# Mutating a nanobody against a DUF86 domain-containing protein

The target is a DUF86 domain-containing protein from Actinomycetes.

Target sequence: MVDETRVSRLLLALSEELGFLAEEAAAPVARQQDRAVRRGVKYALATAVEACVDIAHHVCASEGWGPLNNNAHSMLVLSRHGVLSADLAGRMSRAVGFRNVLVHEYIEVDEELVTARLADHGDLHEFAAAVAEFVTRSAER

Starting nanobody, numbered sequentially rather than by an antibody scheme: EVQLVESGGGLVQAGGSLRLSCVASGITFIGYPLAWYRQPPGNERDWVATIGDRGANYADSVKGRFTVSRDNAKNTLYLQMNSLEPEDTATYYCWDLPYLIWGQGTLVTVSS

This is the structural model for those sequences.
């Protein structure tokens, strides 16, 4: 059985990053080009995806849908069990790949991709909705 | 107990406008994002907009036409919908991410 309190805390963490990203996406270009702001955006993108992965792992573990091969695989497992659509699971798997670039190596990140993800992070919002719906449905049982 | 109540839906012709409201009880809106979602007939729930303390983000399909706002003193979230299209037909829900709670929704029907 999924732990609603744990999911709620992880969704709160995700929500805070989404709020930050929404503010920075609406900011003037000059602010978006500021070095400190860009570092914050990269951190927020990475942290948001990490929260999604943590949720996916918790749901899979709680439902007995393991073992998981890696973080991206958890998204596909959620799709297999009807939590995510196949399209959303694919987009979330690619988001995991992007997060790995942001956090695991000190190499130049494609700044145009960072800009694109700041402008469009709808996949993270859709993930939050899909999980919330699943957890609510499971609690009613 | 936390409750969310959506209102303001109805039948409107294409090109028209509606303003939806979501009133919350049992919580305060301080310090976290609020969102609008919609569920078109026979389809999955789609994200519409999220509002944080100092900014908002919108799905591409509604950007420029919809505006989300909030009134913290009234615990109310609003969605102003302009230039409505038949594809906007859906039941609209507000949602408070930390509490895993949906309202009953308010139906918007846009006729051609």
């Amino acid at each position: 059985m999924v732990d609603e309190t744990r999911v709620s805390r992880l969704l709160l963490a995700l929500s805070e990053e989404l709020g930050f990203l929404a503010e920075e996406a609406a900011a003037p270009v000059a602010r978006q080009q500021d070095r400190a702001v860009r570092r914050g955006v990269k951190y927020a993108l990475a942290t948001a995806v990490e929260a999604c992965v943590d949720i996916a792992h918790h749901v899979c573990a709680s439902e007995g849908w393991g073992p998981l091969n890696n973080n991206a695989h958890s998204m596909l497992v959620l799709s297999r069990h009807g939590v995510l659509s196949a399209d959303l699971a694919g987009r979330m798997s690619r988001a995991v790949g992007f997060r790995n670039v942001l956090v695991h190596e000190y190499i130049e990140v494609d700044e145009e991709l960072v800009t694109a993800r700041l402008a469009d992070h709808g996949d993270l919002h859709e993930f939050a909705a899909a999980v919330a719906e699943f957890v609510t449905r499971s609690a009613e049982r | 107990e936390v409750q969310l109540v959506e209102s303001g839906g109805g039948l409107v012709q294409a090109g028209g406008s509606l303003r939806l409201s979501c009133v919350a009880s049992g919580i305060t809106f301080i310090g976290y994002p609020l969102a609008w979602y919609r569920q078109p007939p026979g389809n999955e729930r789609d994200w519409v907009a999220t509002i944080g303390d100092r900014g908002a983000n919108y799905a591409d399909s509604v950007k420029g036409r919809f505006t989300v706002s909030r009134d913290n003193a009234k615990n109310t979230l609003y969605l102003q919908m302009n230039s409505l299209e038949p594809e906007d037909t859906a039941t609209y829900y507000c949602w408070d991410l930390p509490y895993l709670i949906w309202g009953q929704g308010t139906l918007v029907t846009v006729s051609s």

All structures and effects on binding here are computed, judged from a predicted interface rather than measured.

1. Relative to the baseline, which is the starting nanobody, N57D in CDR2 is predicted to bind worse. The mutation turns a neutral amide into a negative carboxylate of similar size. Neither design settles into a reliable position on the target, so no contact can explain the result.

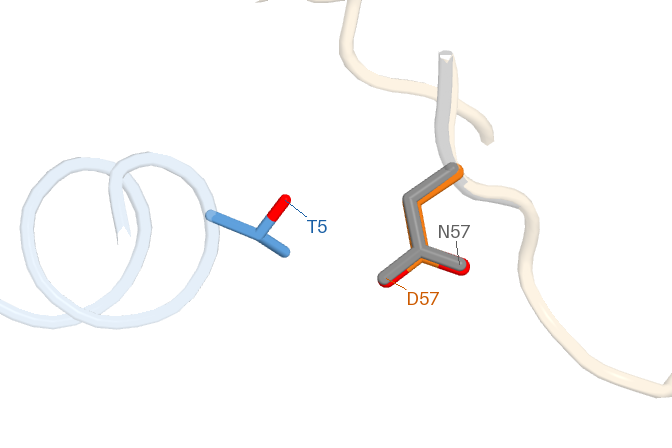
N57D near target T5, with the old binder overlaid on the new pose; the old side chain is gray, the new one orange and target residues blue. Each close-up shows one of several predicted models, with close polar atoms joined by dashes; some don't hold up in repeat predictions, and the text doesn't count them.

2. After A56Y, also in CDR2, the binder is expected to lose affinity. A methyl group becomes a large aromatic side chain, but the binding mode stays uncertain and the cause is unknown.

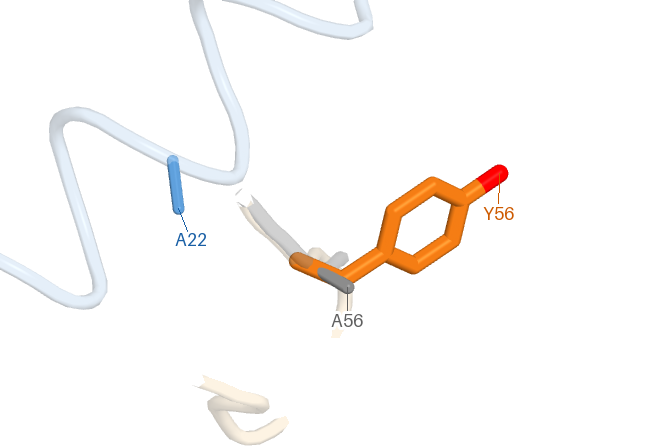
A56Y with target A22.

3. My read on L97E in CDR3 is a predicted loss of affinity. Burying glutamate costs more than burying leucine, although without a dependable pose we cannot tell whether that applies here.

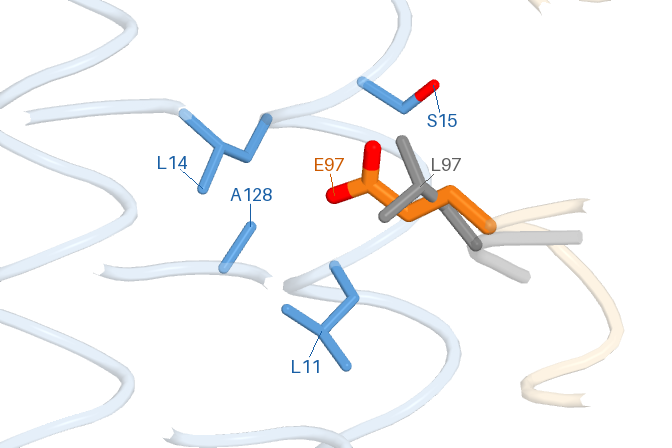
L97E with target L11, L14, S15 and A128.

4. With L100D in CDR3, the binder is predicted to underperform the baseline. A hydrophobic side chain gives way to a short acidic one, and the nanobody's placement remains unresolved.

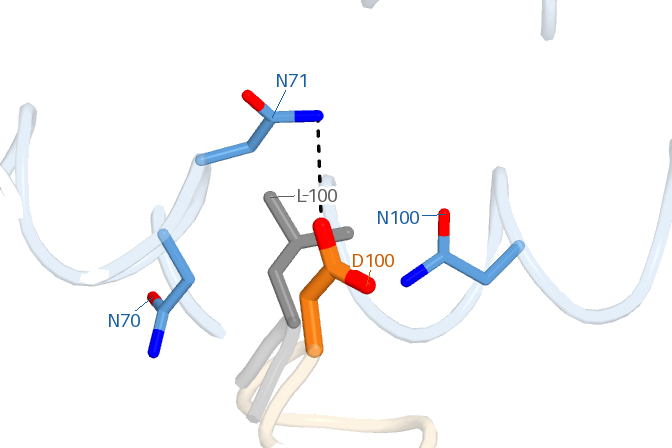
L100D near target N70, N71 and N100, with the old binder overlaid on the new pose.

5. I'd call L97N a setback for predicted binding. Asparagine is polar but neutral, so negative charge is not the only way to do worse at this CDR3 position. There are still no trustworthy contacts to compare.

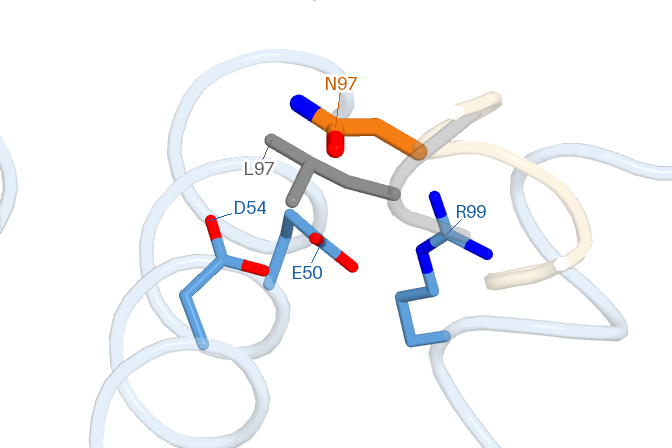
L97N near target E50, D54 and R99, with the old binder overlaid on the new pose.

6. Compared with the baseline, W95Y in CDR3 is expected to bind less well. Tyrosine keeps an aromatic ring but offers less nonpolar surface than tryptophan. The pose is too uncertain to show whether that matters.

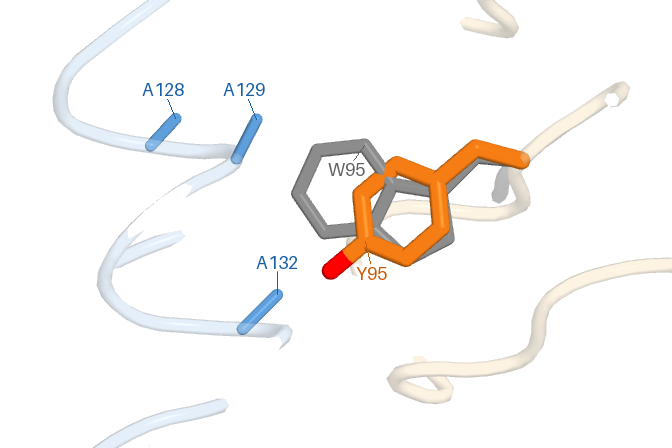
W95Y with target A128, A129 and A132.

7. After P98T, modelled affinity falls. Threonine frees the backbone from proline's ring and may loosen CDR3, though neither design docks clearly enough to check this.

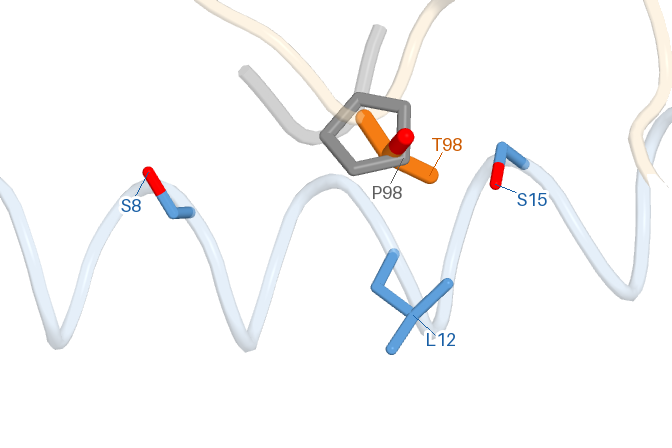
P98T with target S8, L12 and S15.

8. My read on L97R is a decline in predicted affinity, again without a defined pose. Acidic, neutral polar and basic replacements all fall short at this CDR3 position, which suggests a preference for a hydrophobic side chain. The starting sequence remains the baseline.

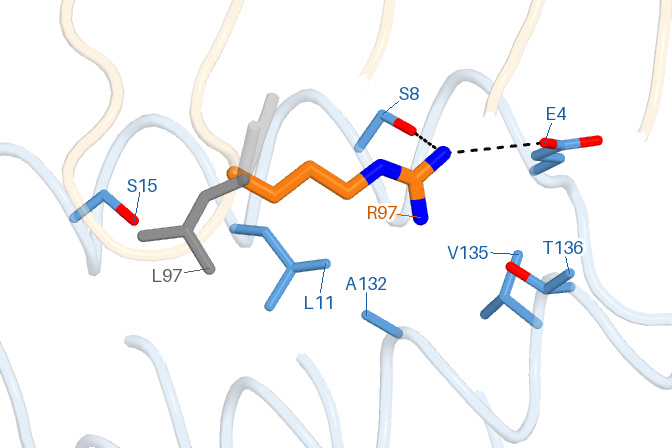
L97R with target E4, S8, L11, S15, A132, V135 and T136.

9. With G52F in CDR2, the binder outperforms the baseline in predicted binding. The glycine design has no reliable placement, whereas F52 lies against target S15, L18, G19, A22 and H125. The small side chains of S15 and A22, and the absence of one at G19, leave room for a flat ring to approach the helix, while L18 offers a hydrophobic partner. Filling this patch plausibly anchors the nanobody. G52F enters the baseline.

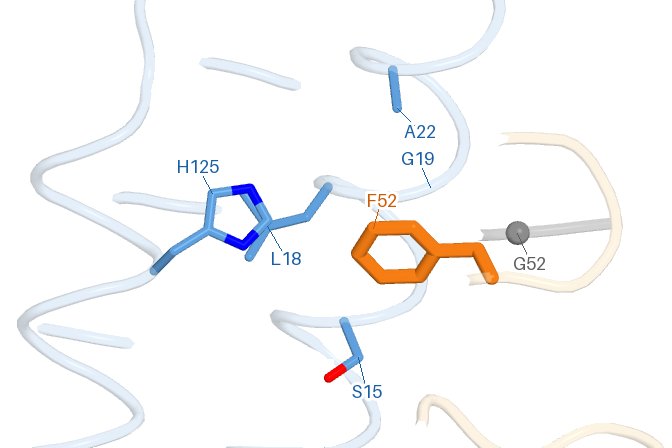
G52F with target S15, L18, G19, A22 and H125.

10. I'd call N57D, now made alongside F52, a large win for predicted binding. Binder N57 hydrogen-bonds to target H121 and H125 and rests against H125. D57 keeps these interactions and also touches target A22. A carboxylate is a stronger hydrogen-bond acceptor than an amide, especially opposite a histidine carrying some positive charge, which may explain the gain. The same mutation does worse in variant 1, so its value depends on context: F52 may be needed to hold CDR2 where aspartate can meet the histidines. N57D is carried forward.

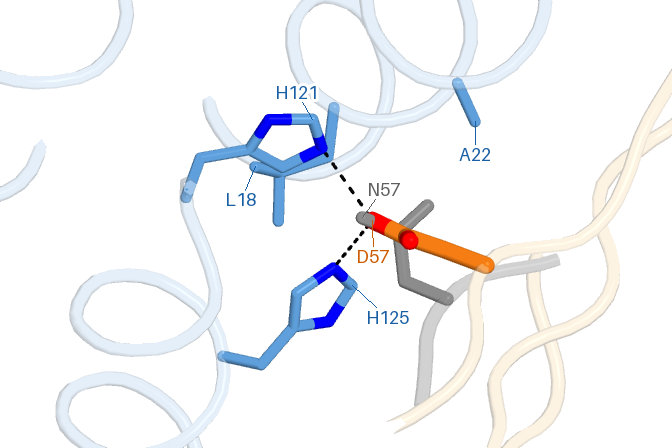
N57D with target L18, A22, H121 and H125.

11. Relative to this baseline, F29I in CDR1 is predicted to bind better. Neither phenylalanine nor isoleucine makes lasting contact with the target here. Elsewhere, binder K63 gains a hydrogen bond to the backbone of target A119, and binder L97 comes to rest on target A128. In exchange, binder Y32 leaves target L12 and binder D57 stops packing against target H125. The smaller, branched side chain may subtly reseat the nanobody, but these mixed shifts do not establish a cause. F29I joins the baseline.

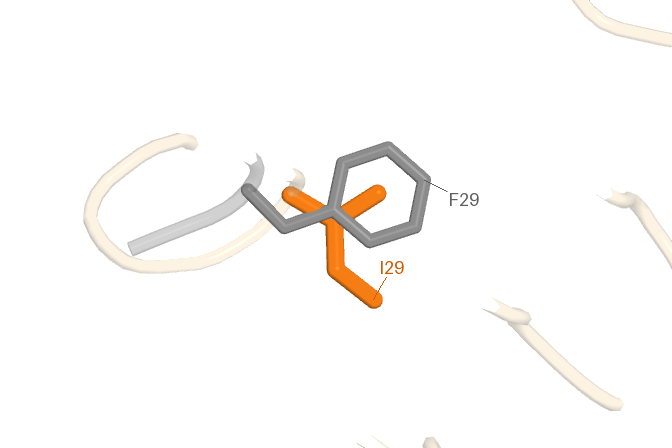
F29I, with no target residue close enough to draw.

12. After P98R in CDR3, the binder is expected to show a loss in affinity. P98 nestles against target L11 and L12, and its backbone hydrogen-bonds to target S8. R98 keeps that bond and the L12 contact but lets go of L11. Binder W95 picks up target L11 and A128, yet the salt bridge from binder R45 to target E133 disappears, as do the D57 packing against target H121 and the K63 bond to target A119. A long, charged side chain seems a poor substitute for a compact ring beside two leucines.

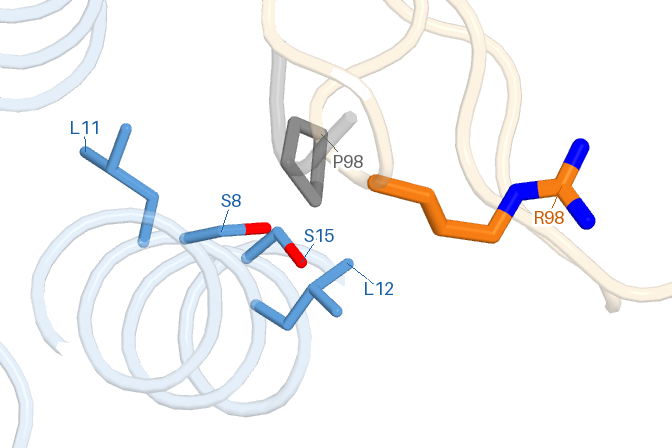
P98R with target S8, L11, L12 and S15.

13. My read on D53P in CDR2 is a drop in computed affinity. Neither residue touches the target consistently, so contacts offer no explanation. Proline might restrict the backbone unfavorably right beside F52.

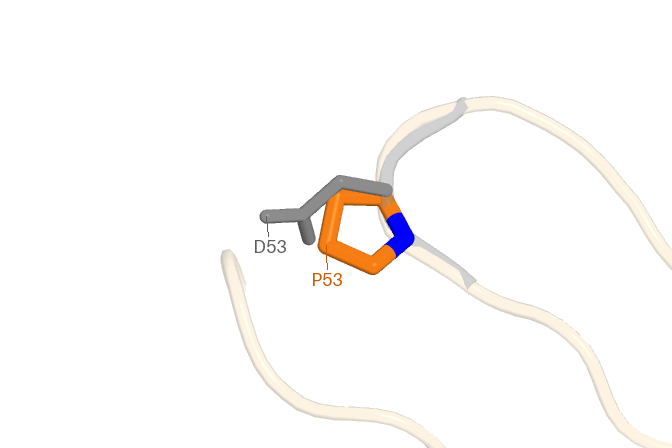
D53P, with no target residue close enough to draw.

14. With P98H in place, the binder is predicted to fall short of the baseline. Like arginine, histidine retains the backbone bond to target S8 and the contact with L12 while losing L11. Binder W95 gains target A128, but binder L97 loses it, and binder L100 parts from target A132. Threonine, arginine and histidine all do worse than proline, suggesting that its nonpolar ring, its rigidity or both suit this CDR3 position.

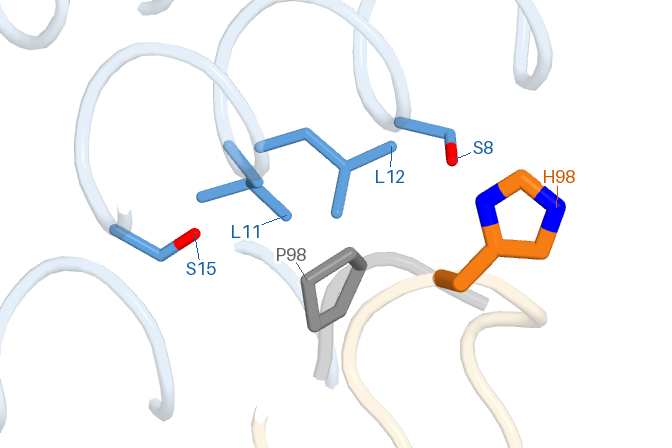
P98H with target S8, L11, L12 and S15.

15. I'd call T50I in CDR2 a large loss for predicted binding. T50 both packs against target H125 and hydrogen-bonds to it. Isoleucine preserves the packing but has no hydroxyl to make the bond. Binder D57 also stops packing against target H121, and binder K63 loses its bond to target A119. The likely lesson is that H125 needs a polar partner here, and extra hydrophobic bulk cannot replace it.

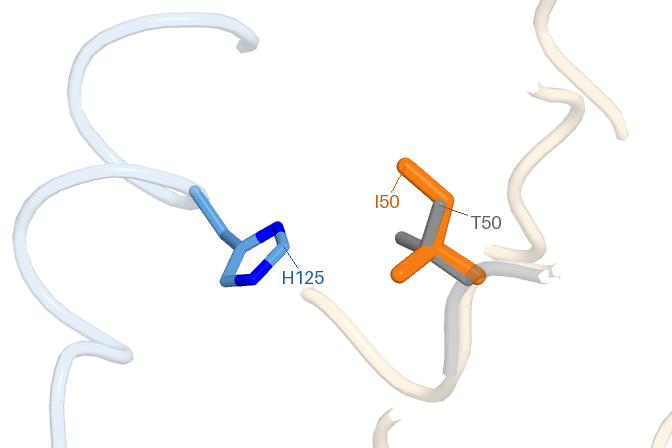
T50I with target H125.

The best design overall is variant 11, which carries G52F, N57D and F29I. It has a confidently modelled interface and is predicted to bind far better than the starting nanobody.

Final sequence: EVQLVESGGGLVQAGGSLRLSCVASGITIIGYPLAWYRQPPGNERDWVATIFDRGADYADSVKGRFTVSRDNAKNTLYLQMNSLEPEDTATYYCWDLPYLIWGQGTLVTVSS

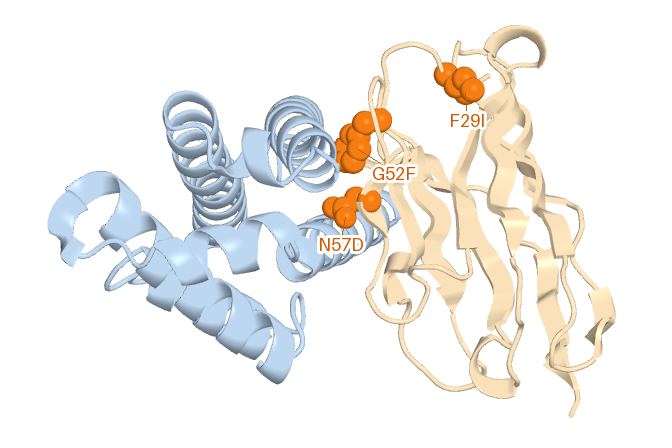
The whole final complex, with the target pale blue, the binder pale orange and side chains that differ from the start as orange spheres.

Against this largely helical surface, the predictions favor a CDR2 that combines an aromatic anchor with well-placed polar groups. Binder F52 covers target S15, L18, G19 and A22. With that ring present, aspartate at binder position 57 suits target H121 and H125, while the small hydroxyl-bearing T50 gives H125 another hydrogen bond. In CDR1, isoleucine is preferred to phenylalanine at position 29, apparently indirectly.

In CDR3, the predictions favor keeping nonpolar side chains: P98 on target L11 and L12, L97 on target A128, L100 on target E4 and A132, and W95 on target A129 and E133. The evidence for L97, L100 and W95 is less firm because their replacements come from uncertain poses. Other binder residues extend the interface, though no variant tests them. Framework Y37, W47 and W102 lie along the target helix from G122 to T136, and R45 and R54 form salt bridges with target E133 and E23, respectively.

The predictions argue against removing the hydroxyl at binder position 50, putting proline at 53, replacing proline at 98, or making 97 or 100 polar or charged. They also caution against discarding a mutation judged before the binder has a settled pose, since aspartate at 57 helps only once F52 is present.